Designing a minibinder against ribosomal protein uL5c

A surface rich in lysine, arginine and exposed backbone poses a chemical problem: its polar groups are well served by water, and a binder must compensate for the water it displaces. Such a site lies on large ribosomal subunit protein uL5c from Chlorokybus atmophyticus.

The target sequence is: MVQRLKAIYLEKAAPRLREMFEYKNVHQIPRIEKIIINCGLGEASQNAKSLDSAMKELSIIAGQKGVITRAKKAIANFKLRKDMPVGISITLRGNSMYAFLDRLINLALPRIKDFQGVSSKGFDGHGNYNLGLKEQLMFPEINFDQIDQIRGMDISIVTTCNTDSEGFYLLETLGMPFKEKFTKN

The starting minibinder, of 93 residues, is: RPYEKLEAKVDAEKLREYLRKEFGVEIYENGSIGVFADRNGEEIQALQIDVDDDGVVYFDVPPGTVIEEEEIEEIYKEKLKVVKRFVKEEENQ

Every structure and binding outcome here comes from computation rather than experiment. Each candidate is made from, and compared with, the best design so far, called the working design. Substitutions are always in the binder, and target residues are labelled as such.

The first candidate carries N30I. Binder N30, in a loop, hydrogen-bonds to target Q64 and the backbone of target A62 and G63, and rests against target S96. N30I, compared with the starting design, is predicted to reduce affinity greatly and is discarded. No reliable bound arrangement emerges, plausibly because isoleucine is branched and lacks the amide that suits this polar niche.

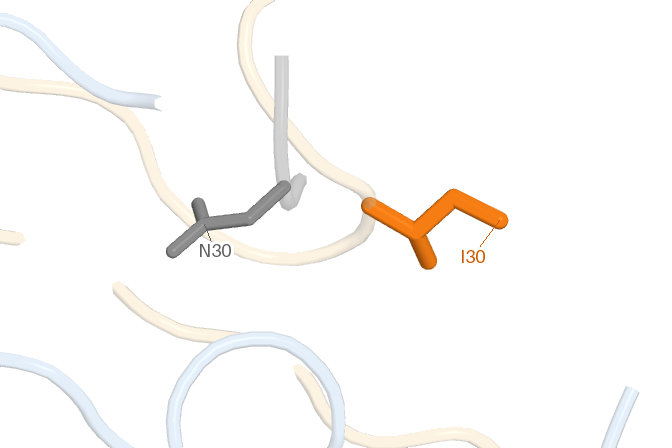
N30I is shown with the old binder overlaid on the new pose, old side chain gray and new orange; target residues, blue in close-ups, are too distant to be drawn. Only one of the repeated predictions is pictured each time, with dashes for its possible hydrogen bonds; the text goes by what most predictions agree on, which may be fewer bonds.

Binder R20, in the first helix, has no lasting contact with the target. With R20K, the binder is expected to grip the target about the same, and the working design is unchanged. Lysine keeps the positive charge and likewise finds no partner.

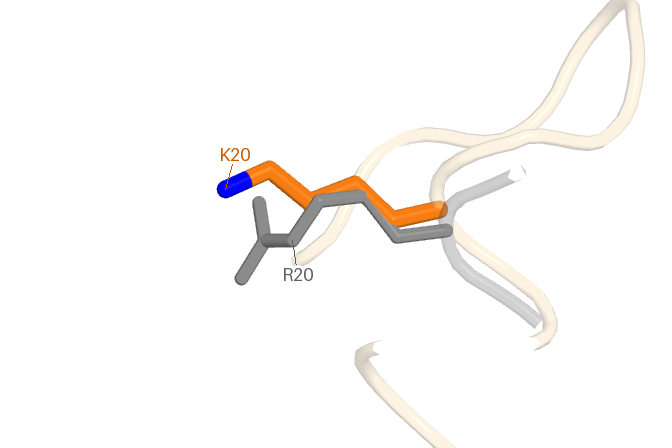
R20K is shown with no target residue near enough to draw.

P2D+E78K+K79H alters a position in the amino-terminal loop and two in the second helix, none in steady contact with the target. In this model, the combination appears to leave the binder better at binding, and it becomes the working design. The new D2 forms salt bridges with target K34 and R93, while binder K78 and H79 remain unengaged. Charge pairing is the likeliest explanation, although the three substitutions are not tested separately.

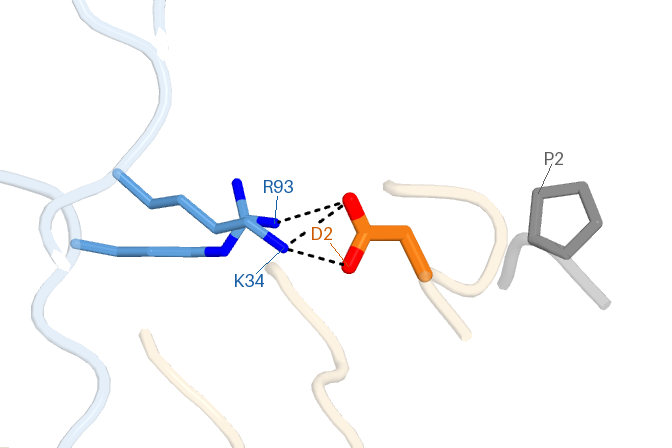
P2D is shown with target K34 and R93, the old binder overlaid on the new pose.

Binder Y28, in the first strand, lies against target Q64 and K65. Binder D60, in the fourth, touches target T91 and forms a salt bridge with target R93. When the binder is modified through Y28L+D60Y, its predicted affinity falls steeply, and the pair is dropped. The binder can no longer be placed with confidence. Losing the aromatic face at 28, or exchanging charge for bulk at 60, could be responsible.

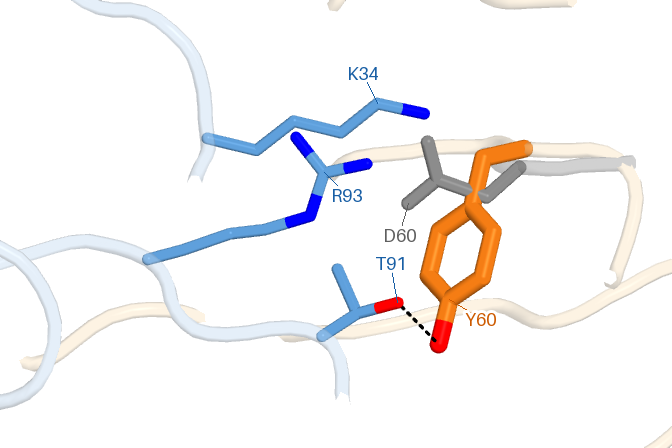
D60Y is shown with target K34, T91 and R93, the old binder overlaid on the new pose.

E4P replaces a loop glutamate that has no regular target partner. Compared with the working design, it is predicted to enhance affinity slightly and is kept. Proline makes no steady contact either, but binder D53 gains a salt bridge with target K6, while binder R1 approaches the similarly charged target K72. Proline may stiffen the loop, though these mixed changes do not settle the cause.

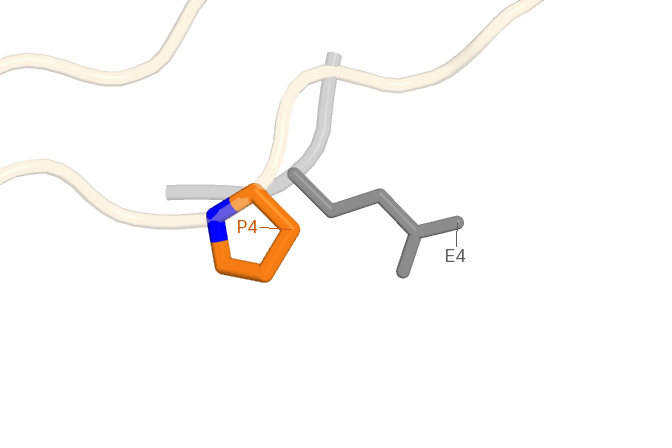
E4P is shown with no target residue within drawing distance.

Binder R39, in the second strand, only grazes target D83, and binder I72, in the second helix, makes no steady contact. With R39Y+I72V, the binder is modelled to grip slightly better, and both substitutions carry forward. Y39 lies against target D83 and hydrogen-bonds to it. Elsewhere, binder R1 leaves target K72, and binder G64 loses a backbone hydrogen bond to target R70. A ring with a hydroxyl may fit better than a flexible arginine, but I72V could also contribute.

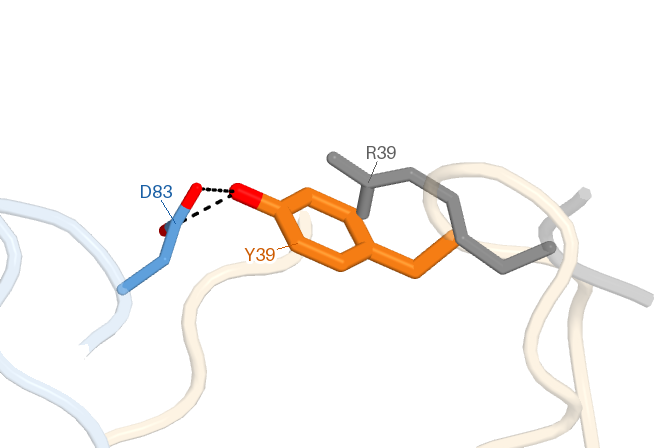
R39Y is shown with target D83.

Q48L+D50Q changes the third strand, where Q48 hydrogen-bonds to target Q64 and the backbone of target T91, and D50 leans on target R93. In this model, the pair appears to leave the binder far worse at binding and is rejected. L48 still touches target T91 but loses both hydrogen bonds, while Q50 bonds to the backbone of target T91 and R93. These and other new contacts may not repay the cost of stranding polar groups beside leucine or removing an acid near arginine.

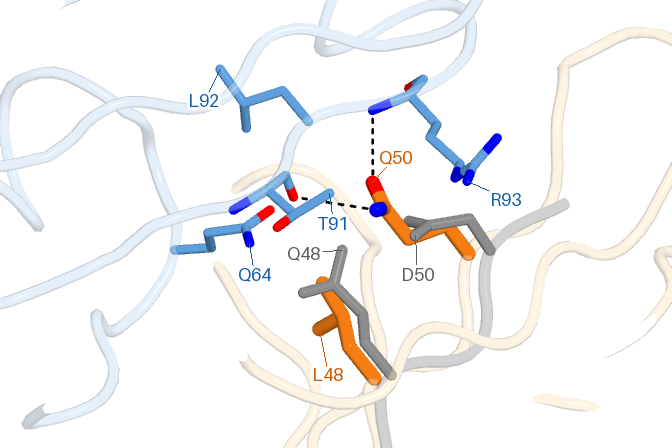
Q48L+D50Q is shown with target Q64, T91, L92 and R93.

Binder E29, in a loop, shares a backbone hydrogen bond with target G63, whereas helical K78 has no target partner. Modified through E29P+K78E, the binder falls sharply in computed affinity, so neither substitution stays. P29 merely brushes target G63, and binder Y39 loses its packing against target D83. Proline has no backbone NH and restricts the loop's shape, either of which could explain the missing bond.

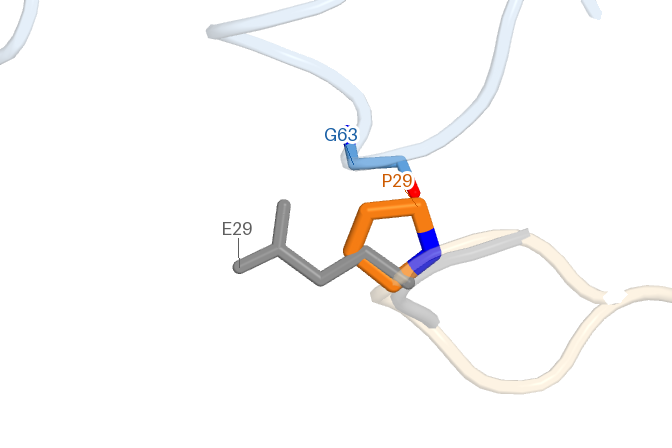
E29P is shown with target G63.

E29Q+N30R replaces both loop residues that bond to the backbone of target G63. Relative to the working design, it is predicted to reduce affinity severely and is set aside. No dependable complex is found. Arginine is probably too long for the space asparagine occupies, although the effect of E29Q is not separated.

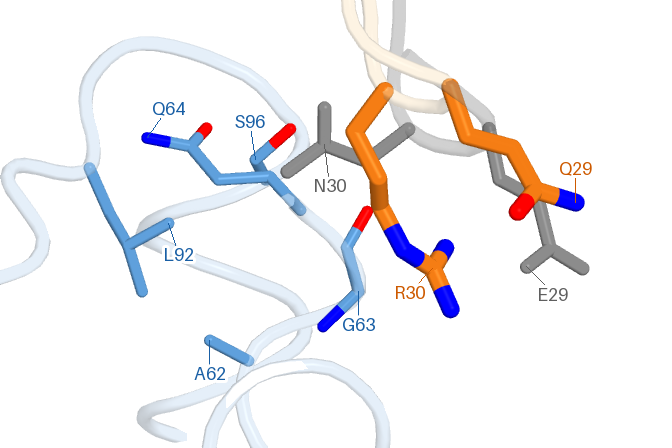
E29Q+N30R is shown with target A62, G63, Q64, L92 and S96.

N30T puts a small polar residue where asparagine meets target A62, G63, Q64 and S96. With it, the binder is expected to grip far worse, and N30 is retained. T30 still hydrogen-bonds to target Q64, but the bonds to the backbone of target A62 and G63 disappear, including that from binder E29. Polarity alone seems insufficient without the reach and shape of asparagine.

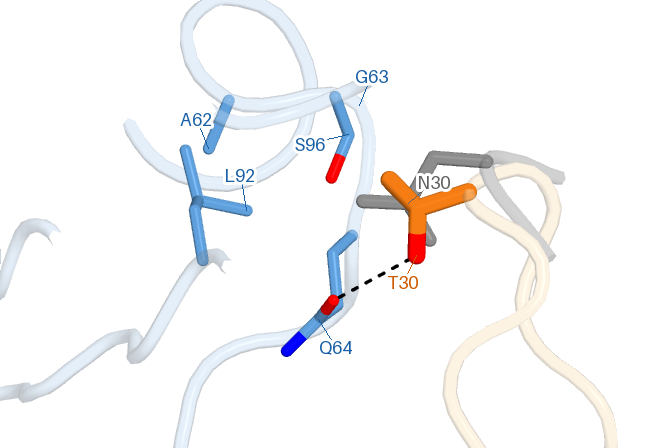
N30T is shown with target A62, G63, Q64, L92 and S96.

K5P+H79F removes a loop lysine near the positive target R31 and changes a helical residue with no steady contact. In this model, the pair appears to leave the binder no better or worse at binding and is not adopted. Neither new residue engages the target. Relief of one repulsion may be offset by another, since binder D2 now sits near target E33.

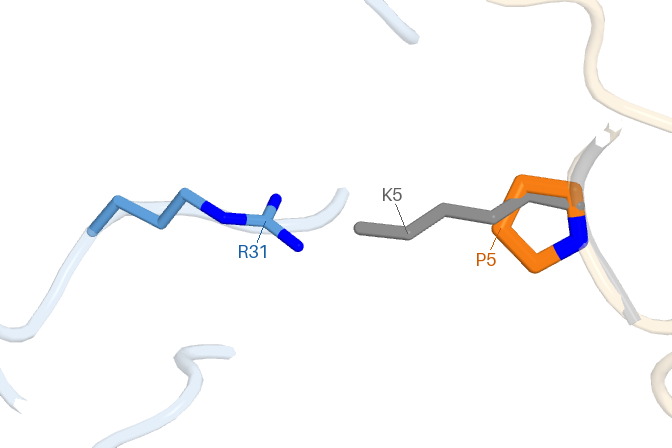
K5P is shown with target R31.

Binder D2 pairs with target K34, and binder E29 bonds to the backbone of target G63. When these loop positions are modified through D2P+E29P, predicted affinity falls a long way, and the working design stands. Both interactions vanish, as does the salt bridge from binder D54 to target K6. Two large losses now share E29P, which implicates it without isolating it.

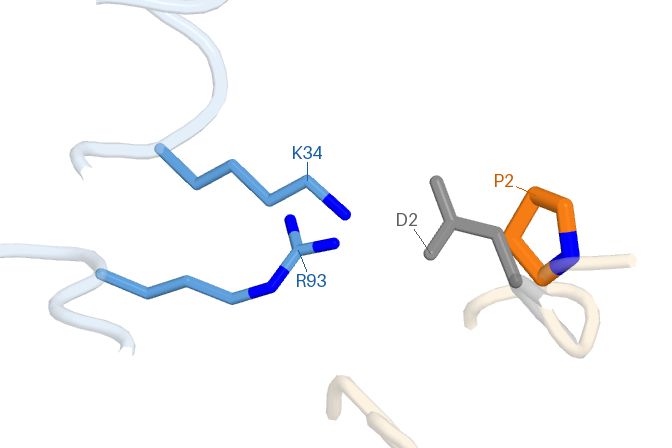
D2P is shown with target K34 and R93.

Binder Y28 rests on target Q64 and K65, while S32, in the second strand, scarcely reaches target Q64. Y28F+S32T, compared with the working design, is predicted to reduce affinity and is not kept. F28 preserves the packing, and T32 presses against target Q64 and hydrogen-bonds to it. Further polar contacts appear elsewhere, so the contacts do not explain the loss. The missing tyrosine hydroxyl or the added bulk at 32 may matter.

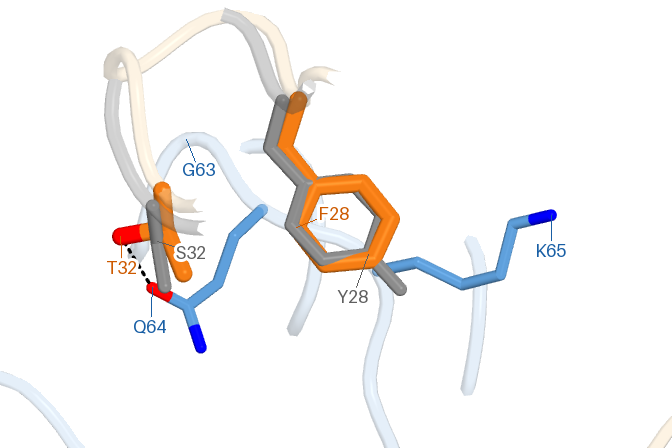
Y28F+S32T is shown with target G63, Q64 and K65.

Binder Q45, in the third strand, touches target V67, and binder V66, in a loop, lies against target R70. With Q45F+V66N, the binder is computed to grip far worse, and the pair is discarded. F45 still meets target V67, but N66 leaves target R70 and bonds to target D83, which binder Y39 no longer holds. Competition for that aspartate is one possible cause, and the size of phenylalanine another.

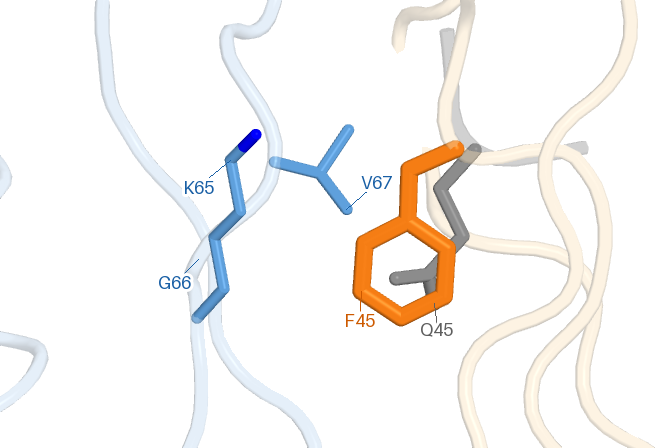
Q45F is shown with target K65, G66 and V67.

Y28E+N30D puts acids in place of the ring against target Q64 and K65 and the asparagine beside target A62 and G63. In this model, it appears to leave the binder much worse at binding and is rejected. E28 bonds to the backbone of target K65, and D30 to target Q64 and S96, but the bonds to target A62 and G63 are lost. Aspartate resembles asparagine in shape yet lacks its hydrogen-bond donor, which probably contributes.

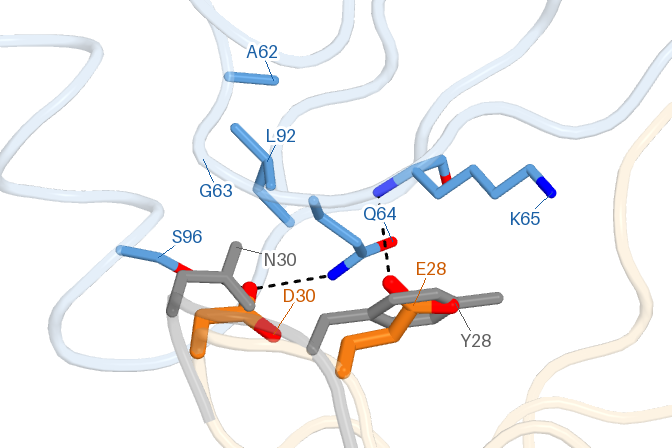
Y28E+N30D is shown with target A62, G63, Q64, K65, L92 and S96.

Binder K5 lies near target R31, while loop residue E7 and helical R85 have no steady target partners. Modified through K5P+E7K+R85E, the binder holds steady in predicted affinity, and the working design remains. None of the new residues engages the target, and binder D2 again approaches target E33, perhaps trading one repulsion for another.

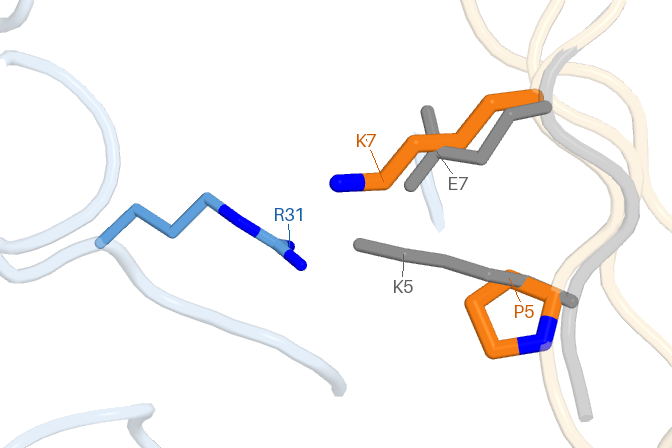
K5P+E7K is shown with target R31.

R20K+S32A changes the unengaged arginine of the first helix and the strand serine that skims target Q64. Compared with the working design, it is predicted to enhance affinity and is adopted. K20 makes no steady contact, and A32 still only skims target Q64, so the contacts offer no explanation. Because R20K alone is neutral in the starting design, S32A is the likelier cause. Alanine may spare a hydroxyl the cost of leaving water, consistent with the poorer result for the candidate containing T32.

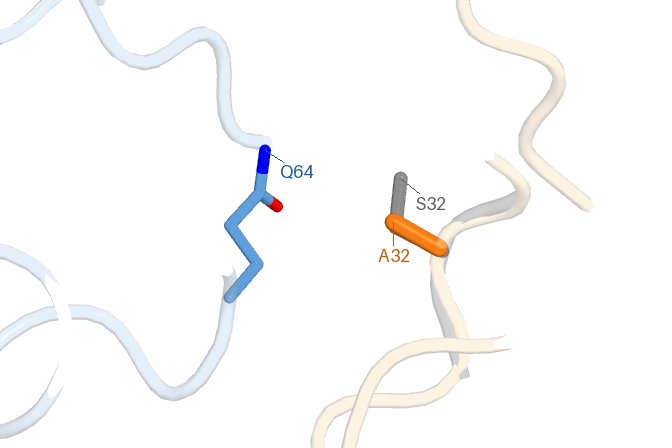
S32A is shown with target Q64.

The best design overall carries P2D+E4P+R20K+S32A+R39Y+I72V+E78K+K79H. It is predicted to bind far better than the start, with a confidently modelled interface.

Its sequence is: RDYPKLEAKVDAEKLREYLKKEFGVEIYENGAIGVFADYNGEEIQALQIDVDDDGVVYFDVPPGTVIEEEEVEEIYKKHLKVVKRFVKEEENQ

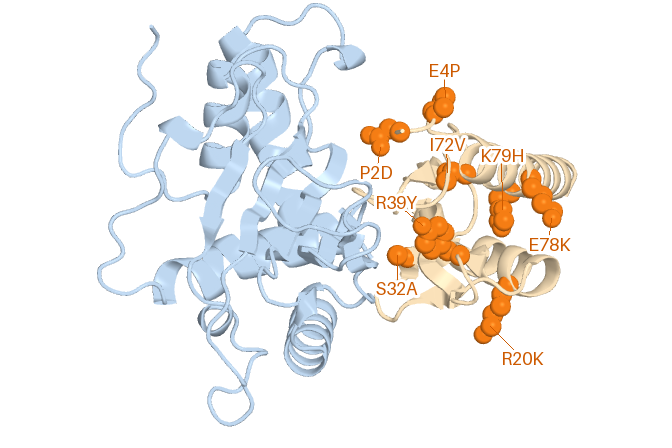
The whole final complex shows the target in pale blue, the binder in pale orange and side chains differing from the start as orange spheres.

The predictions favor a binder that matches the target's exposed backbone, with asparagine at 30 facing target A62, G63 and Q64, and a backbone at 29 able to bond to target G63. Nearby, they favor tyrosine at 28, a small alanine at 32, and glutamine at 48 bridging target Q64 and T91. Acids suit the basic patches: binder D2, D50 and D60 around target K34 and R93, and binder D53 and D54 at target K6. Tyrosine at 39 meets target D83, glutamine at 45 meets target V67, and valine at 66 meets target R70, though most of these preferences rest on combined substitutions or contacts alone. The predictions disfavor replacing N30, placing proline at 29, and combinations that make positions 45, 48 or 60 hydrophobic, even when new hydrogen bonds appear elsewhere.